The target is a bacterial thioesterase domain-containing protein.

Target sequence: MSEHKPPTHEDVIEYLRDIEPRTVHQTLGLRITRFAAEGCVVETEVDARLFQHAGIVHGGIYALMAESAASTAAAFAVDVSQFRVAGQEISCSHVRPATGGSLRAEARLIHRGKSSLVYLADVENDGKLVSTCRITMAVRPLAG

Starting nanobody, numbered sequentially like the target: EVQLVESGGGLVQAGGSLRLSCVASGITSITDYMAWYRQPPGNERDWVATILGKKLFYADSVKGRFTVSRDNAKNTLYLQMNSLEPEDTATYYCWDYFRDIWGQGTLVTVSS

Structure prediction before any mutation:
Amino acid sequence: MSEHKPPTHEDVIEYLRDIEPRTVHQTLGLRITRFAAEGCVVETEVDARLFQHAGIVHGGIYALMAESAASTAAAFAVDVSQFRVAGQEISCSHVRPATGGSLRAEARLIHRGKSSLVYLADVENDGKLVSTCRITMAVRPLAG
Amino acid sequence: EVQLVESGGGLVQAGGSLRLSCVASGITSITDYMAWYRQPPGNERDWVATILGKKLFYADSVKGRFTVSRDNAKNTLYLQMNSLEPEDTATYYCWDYFRDIWGQGTLVTVSS
């Protein structure tokens, strides 16, 4: 039998769910509602915590939700005993304002490379697109 | 810049104990995903133990003898090493998975 191994991706996913209440997700009322290899979903109900000075959701919230969804999905996409992932770049086109209702960001993997993962994520407000995003996650071997 | 600093290494006779400490420099804490590795003389780094949130993981070679723990008030990761054997002789490193940083290491020598 092989020796005992370091944490698996399942262990990391359990940790991410367990720690979520102690992250920016709690501060802003975001939650991960789907953990899956094909994609992850982040959702929230809109309230004043998310607003910018004009009384609409800050576009950065859409980007944050999109990156969170992609970053969470990336943990399923790599062998975490050998690799780690980190956000490298995000590009978003914010196309509608939001003032209430629900937001839902869903990331899907479109490119798996040796050193990068690329996701698309659409953010919707009550089923209407408010932002479309592309996220590059860097894939790095664990040091040592 | 965040650096990890190990301490507590030294020379100990077989059967003895040592406790290693790892502290993050600067104003930030150690993270929830920390590990201990060791590099025996002339060999590759080997995984020893990991703490991930509340879960603890150990290599078979140290299970039952070593304990990894965290003291959040002191911002310190520990490795308690009991029943030390000459085969435990190595430079021990702490590692922060999320920041991908290593300490400079602390040498443990176990004499027979």
């Amino acid at each position: 039998m092989s020796e005992h191994k370091p944490p698996t991706h399942e262990d990391v996913i359990e940790y991410l769910r367990d720690i979520e209440p102690r992250t920016v997700h709690q501060t802003l009322g975001l939650r991960i509602t789907r953990f899956a290899a094909e994609g992850c979903v982040v959702e929230t109900e809109v309230d004043a915590r998310l607003f910018q000075h004009a009384g609409i959701v800050h576009g950065g919230i859409y980007a944050l939700m999109a990156e969170s969804a992609a970053s969470t999905a990336a943990a399923f996409a790599v062998d975490v005993s050998q690799f780690r992932v980190a956000g490298q770049e995000i590009s978003c086109s914010h196309v509608r304002p939001a003032t209430g209702g629900s937001l839902r960001a869903e990331a899907r993997l479109i490119h798996r490379g040796k050193s990068s993962l690329v996701y698309l994520a659409d953010v919707e407000n009550d089923g209407k697109l408010v932002s479309t995003c592309r996220i590059t996650m860097a894939v790095r071997p664990l040091a040592g | 810049e965040v650096q990890l600093v190990e301490s507590g290494g030294g020379l100990v006779q077989a059967g003895g104990s040592l406790r290693l400490s790892c502290v993050a420099s600067g104003i930030t804490s150690i993270t929830d995903y920390m590990a201990w590795y060791r590099q025996p003389p002339g060999n590759e780094r080997d995984w020893v133990a990991t703490i991930l949130g509340k879960k603890l993981f150990y290599a078979d070679s140290v299970k039952g003898r070593f304990t990894v723990s965290r003291d959040n008030a002191k911002n310190t990761l520990y490795l308690q090493m009991n029943s030390l054997e000459p085969e435990d002789t190595a430079t021990y490193y702490c590692w922060d998975y999320f920041r991908d940083i290593w300490g400079q290491g602390t040498l443990v020598t176990v004499s027979s």

All structures here are computed, and each change in binding is a model's prediction for that variant's interface, not a measurement.

Q: What does G53L, in the nanobody's CDR2, do to binding?

A: Predicted affinity is lower. Gly53 only grazes the target's Tyr15, and with leucine there the model cannot place the nanobody reliably. A branched side chain may crowd the spot, or the loop may need glycine's flexibility. The starting design remains the current lead.

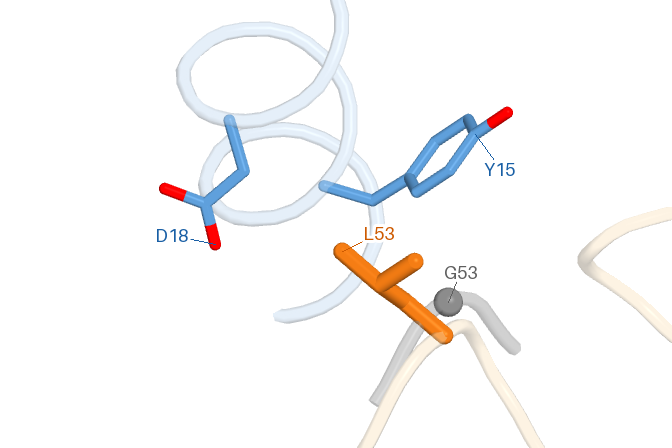
G53L near the target's Tyr15 and Asp18, with the old residue gray, the new one orange and target residues blue. Here and below, any dashes link polar atoms that lie close in one sampled model; only those that persist from model to model count as bonds in the text.

Q: How does F57Y/Y97D, spanning CDR2 and CDR3, fare?

A: Predicted affinity decreases sharply, so neither swap is kept. Phe57 rests against the target's Pro7 and Asp11, while Tyr97 lies against its Arg84 and Leu142 and hydrogen-bonds to its Phe83 backbone. The variant has no dependable pose. Short, charged aspartate seems a poor substitute for that ring, but the added hydroxyl at 57 could also matter.

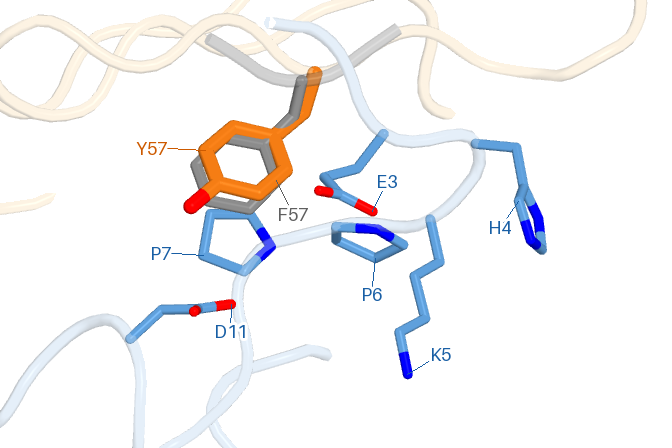
F57Y beside the target's Glu3 to Pro7 stretch and Asp11.

Q: What follows from F98M in CDR3?

A: Predicted affinity decreases, and Phe98 stays. Its ring meets the target's Tyr15, whereas the methionine variant's placement is uncertain. A flexible chain probably matches the flat tyrosine less well than another ring does.

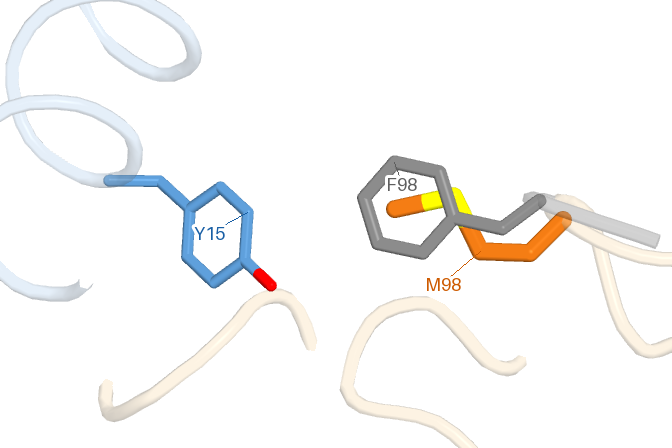
F98M next to the target's Tyr15.

Q: What about Y97R, one position earlier?

A: Predicted affinity is higher, making this variant the current lead. Arg97 gives up tyrosine's contact with the target's Arg84, keeps the Leu142 contact and the Phe83 backbone bond, and adds a hydrogen bond to the Val80 backbone. The nanobody's Asp100 also gains contact with the target's Leu142 and Ala143. Arginine's reach and hydrogen-bond donors plausibly suit these backbone carbonyls.

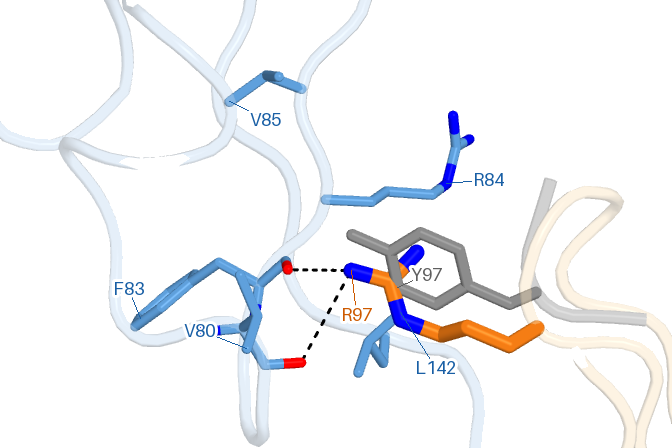
Y97R among the target's Val80, Phe83, Arg84 and Leu142.

Q: How does Y33F/L52F, in CDR1 and CDR2, compare with the current lead?

A: Its predicted affinity is lower, and both swaps are dropped. Phe33 keeps the target's Pro7 and adds Val80 and Ser81; Phe52 meets the same Pro7, Asp11, Val12 and Tyr15 as leucine did. However, the nanobody moves. Its Lys54 gains a salt bridge to the target's Asp18, but its Trp47, Thr50 and Phe57 lose the target's Pro6, Pro7 and Asp11, respectively. Extra bulk at 52 may disturb the fit.

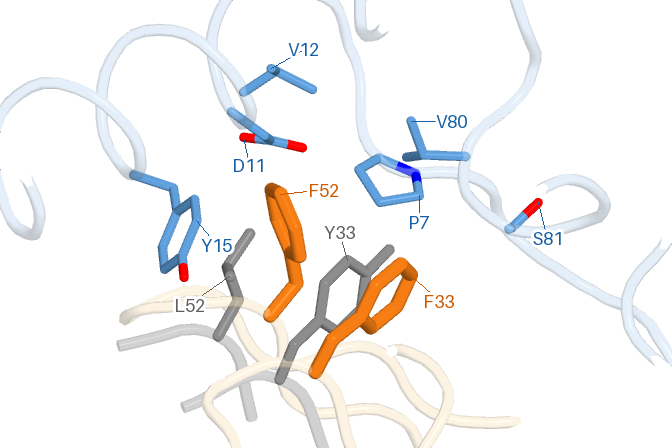
Y33F/L52F with the target's Pro7, Asp11, Val12, Tyr15, Val80 and Ser81.

Q: What is the effect of Y58H in CDR2?

A: Predicted affinity is essentially unchanged, and Tyr58 stays. Tyrosine brushes the target's Glu3 and His4, while His58 hydrogen-bonds to Ser2 and pairs backbones with Glu3. Bonds to this probably mobile chain end may be worth little.

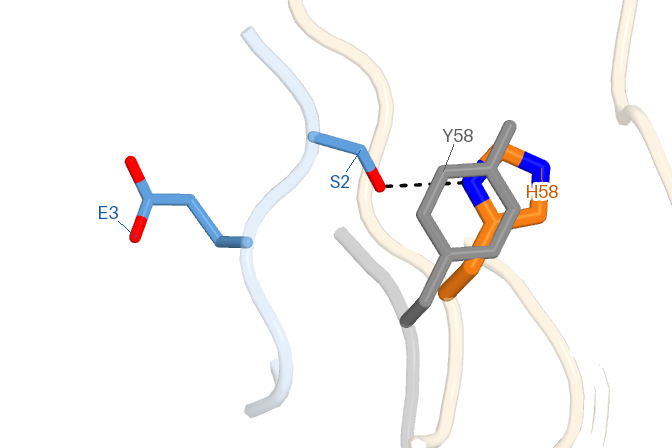
Y58H beside the target's Ser2 and Glu3.

Q: What happens with K54E/R97Y, a CDR2 charge reversal plus the original CDR3 tyrosine?

A: Predicted affinity decreases, leaving the current lead in place. Neither residue at 54 holds a lasting contact. Tyr97 touches the target's Arg84 but lacks arginine's Leu142 contact and bonds to the Val80 and Phe83 backbone, and the nanobody's Asp100 loses the target's Leu142 and Ala143. This agrees with Y97R, though the charge reversal may contribute.

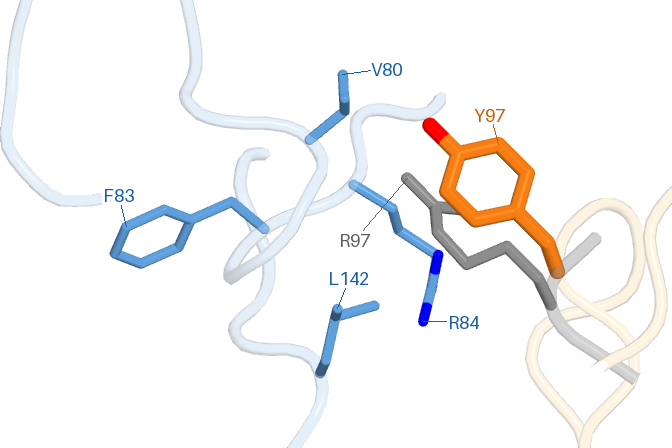
R97Y with the target's Val80, Phe83, Arg84 and Leu142.

Q: Where does T31S/D100P, in CDR1 and CDR3, take the design?

A: Predicted affinity increases, and this becomes the current lead. Position 31 stays off the target. Asp100 had a salt bridge with the target's Arg84 and a bond to the Ala143 backbone; Pro100 instead nestles against Val80, Arg84 and Leu142, bonding to Arg84 through its own backbone. The nanobody's Trp95 moves from the target's Leu142 to Val80 and Ser81, Tyr33 reaches the target's Val12, and Arg97 loses its bonds to Val80 and Phe83. Proline may stiffen CDR3 usefully, but the swaps are not tested separately.

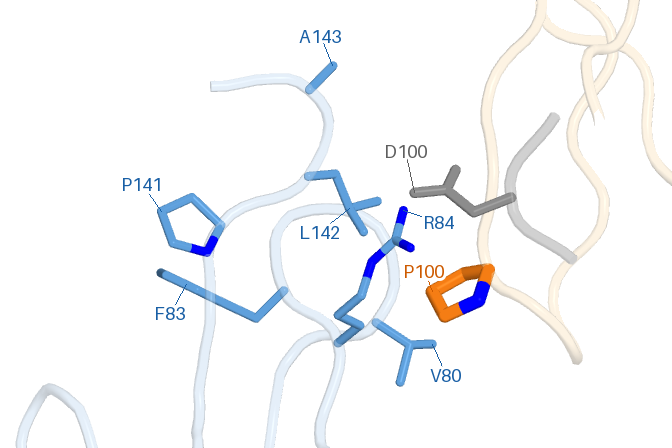
D100P amid the target's Val80, Arg84, Leu142 and Ala143.

Q: How does T28P/R99L, also in CDR1 and CDR3, turn out?

A: Predicted affinity holds about level, and the pair is not adopted. Position 28 makes no lasting contact either way. Leu99 just skims the target's Arg84, where Arg99 had no regular partner, and the nanobody's Phe57 loses the target's Glu3.

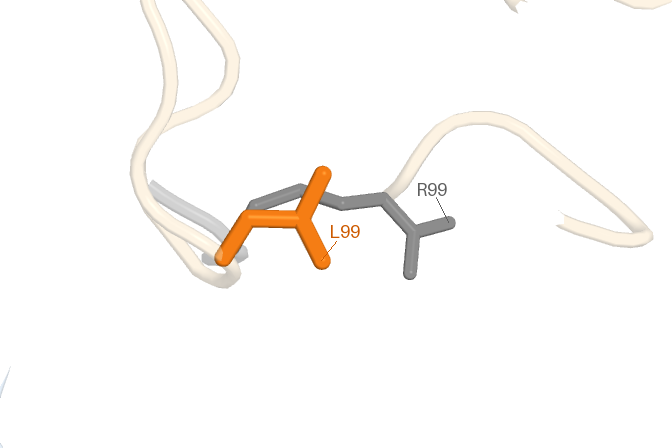
R99L, with no target residue close enough to draw.

Q: What does F57R do in CDR2?

A: Predicted affinity is far lower, so Phe57 stays. Arginine still touches the target's Glu3 and Pro7 and turns the Asp11 contact into a salt bridge, while the nanobody's Phe98 loses the target's Val12. An exposed ion pair apparently cannot replace a nonpolar ring against proline.

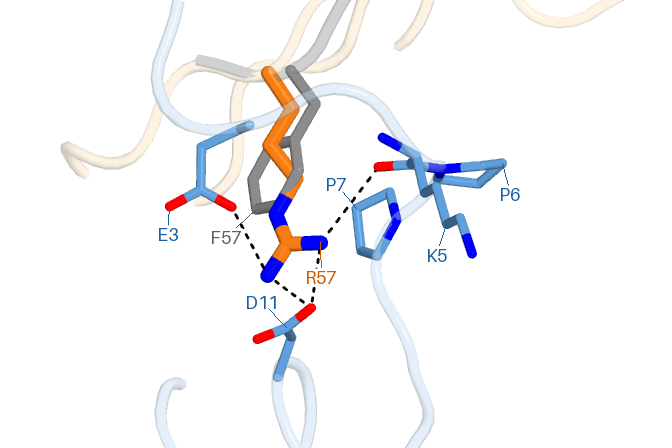
F57R with the target's Glu3, Pro7 and Asp11.

Q: And R99L with a different CDR1 partner, as S29F/R99L?

A: Predicted affinity increases, giving a new current lead. Position 29 stays clear of the target, but Leu99 now hydrogen-bonds through its backbone to the target's Arg84. The nanobody's Tyr37 and Trp95 gain a contact and a hydrogen bond, respectively, with the target's Ser81. Tyr33 trades the target's Pro7 for Tyr15, Asp32 loses its hydrogen bond to that tyrosine, and Trp47 leaves the target's His4. Since R99L made no difference alongside T28P, the benefit seems to depend on the accompanying swap, perhaps through loop shape.

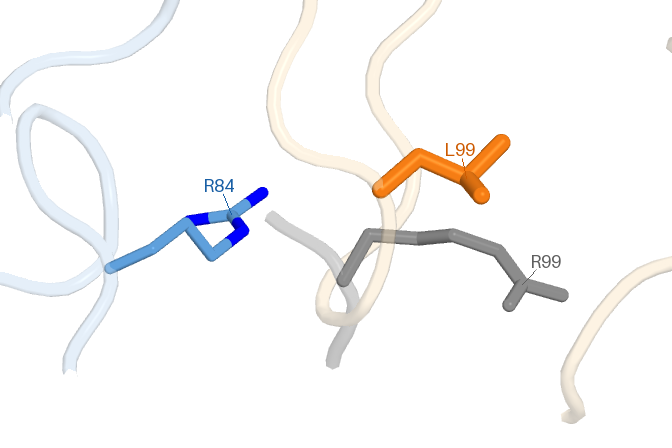
R99L next to the target's Arg84.

Q: What comes of L52Y/I101R, in CDR2 and CDR3?

A: Predicted affinity decreases steeply, and both are discarded. Tyr52 retains leucine's target partners, Pro7, Asp11, Val12 and Tyr15, while Arg101 loses isoleucine's faint touch on the target's Leu142 and Ala143. The nanobody repositions, separating its Tyr33 from the target's Val12 and its Tyr37 from Ser81. As in the L52F variant, a ring at 52 accompanies an altered pose, although neither case isolates it.

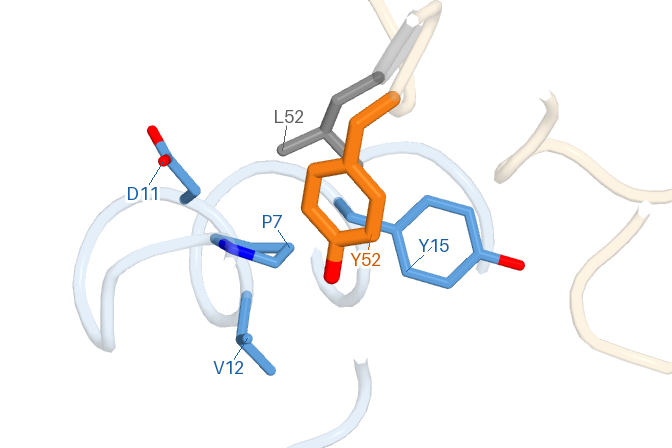
L52Y against the target's Pro7, Asp11, Val12 and Tyr15.

Q: How does the model treat D32I/K55H, in CDR1 and CDR2?

A: Predicted affinity is much lower, and the current lead stands. Asp32 touches the target's Tyr15 and forms a salt bridge with Arg22; Lys55 pairs with the target's Asp11 and Glu14. No trustworthy pose emerges for the variant. Isoleucine and mostly neutral histidine probably forfeit these charge pairings, though their shares of the loss are unknown.

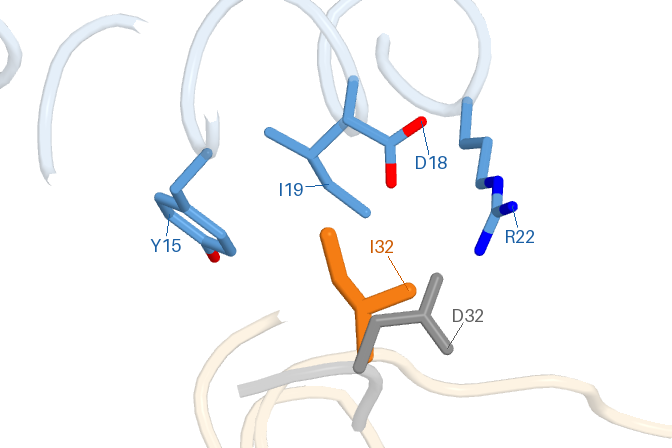
D32I near the target's Tyr15, Asp18, Ile19 and Arg22.

Q: What results from Y33L/P100S, in CDR1 and CDR3?

A: There is a large decrease in predicted affinity, so neither is kept. Tyr33 lies against the target's Val12 and Tyr15, but leucine hardly reaches Tyr15. Pro100, which now pairs backbones with the target's Ala143, gives way to a serine that only brushes Arg84 and Leu142. Contacts with the target's Ser81 also fall away. Shorter reach and a looser CDR3 are both plausible causes.

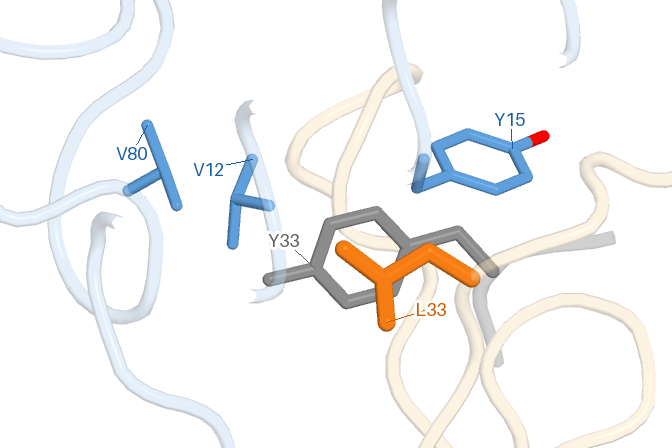
Y33L with the target's Val12, Tyr15 and Val80.

Q: What about Y33M/W95I, in the same loops?

A: Predicted affinity is far below that of the current lead, which stays. The nanobody docks differently: Met33 leaves the target's Val12 and Tyr15 for Val80 and Leu142, and Ile95 meets Leu142 and Ala143 instead of tryptophan's Val80 and Ser81. The nanobody's Trp47 also abandons the target's Lys5 and Pro6. The large rings may be what holds the earlier orientation.

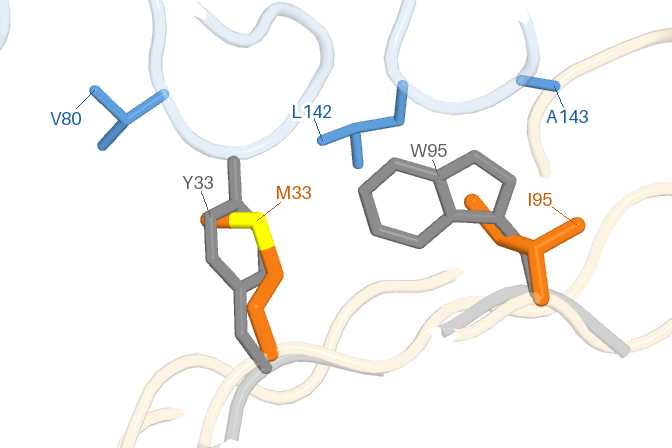
Y33M/W95I near the target's Val80, Leu142 and Ala143, with the old binder laid onto the new pose.

Q: How does L99F in CDR3 fare?

A: Predicted affinity is lower, and Leu99 stays. Phe99 keeps the backbone bond to the target's Arg84, and the nanobody's Pro100 gains contact with Arg84 and Leu142. But its Asp96 loses a backbone bond to Arg84, and its Tyr37 and Trp95 lose their contact and hydrogen bond with the target's Ser81. The ring may rearrange the loop unfavorably.

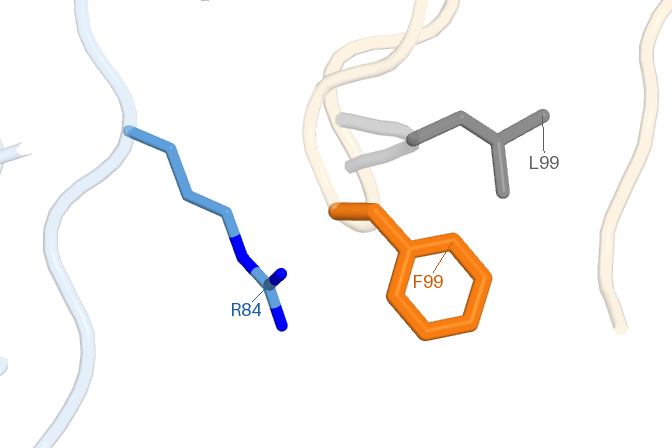
L99F beside the target's Arg84.

The best design overall carries S29F/T31S/Y97R/R99L/D100P. Its predicted affinity is far higher than the starting nanobody's, with moderate confidence in the modelled interface.

Final sequence: EVQLVESGGGLVQAGGSLRLSCVASGITFISDYMAWYRQPPGNERDWVATILGKKLFYADSVKGRFTVSRDNAKNTLYLQMNSLEPEDTATYYCWDRFLPIWGQGTLVTVSS

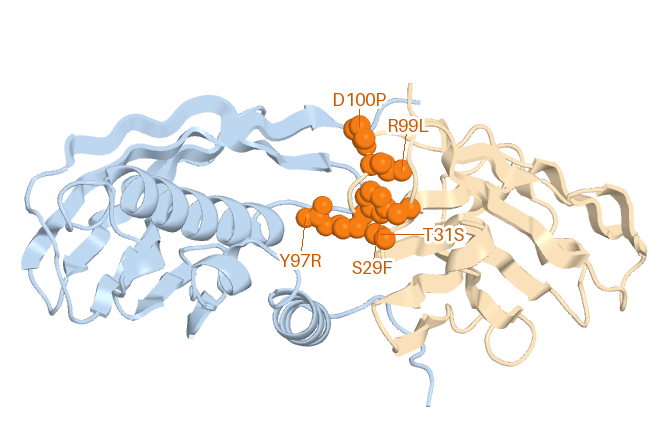
The final complex, with the target pale blue, the nanobody pale orange and changed side chains as orange spheres.

Against the target's N-terminal loop and helix, the predictions favor the nanobody's original residues: Trp47 at Lys5 and Pro6, Phe57 at Pro7, and Leu52 and Tyr33 at Val12 and Tyr15. They also favor complementary charges, with the nanobody's Lys55 facing Asp11 and Glu14 and its Asp32 facing Arg22.

Around the target's Val80, Ser81, Arg84 and C-terminus, they favor Trp95, Arg97, Leu99 and Pro100 in a CDR3 that hydrogen-bonds largely through its backbone, with framework Trp102 against the target's Leu142 to Gly144.

The clearest swaps to avoid are arginine at nanobody position 57, leucine at 53, methionine at 98 and phenylalanine at 99. Paired swaps also caution against rings at 52, smaller residues at 33, 95 or 100, and removing the charges at 32 and 55.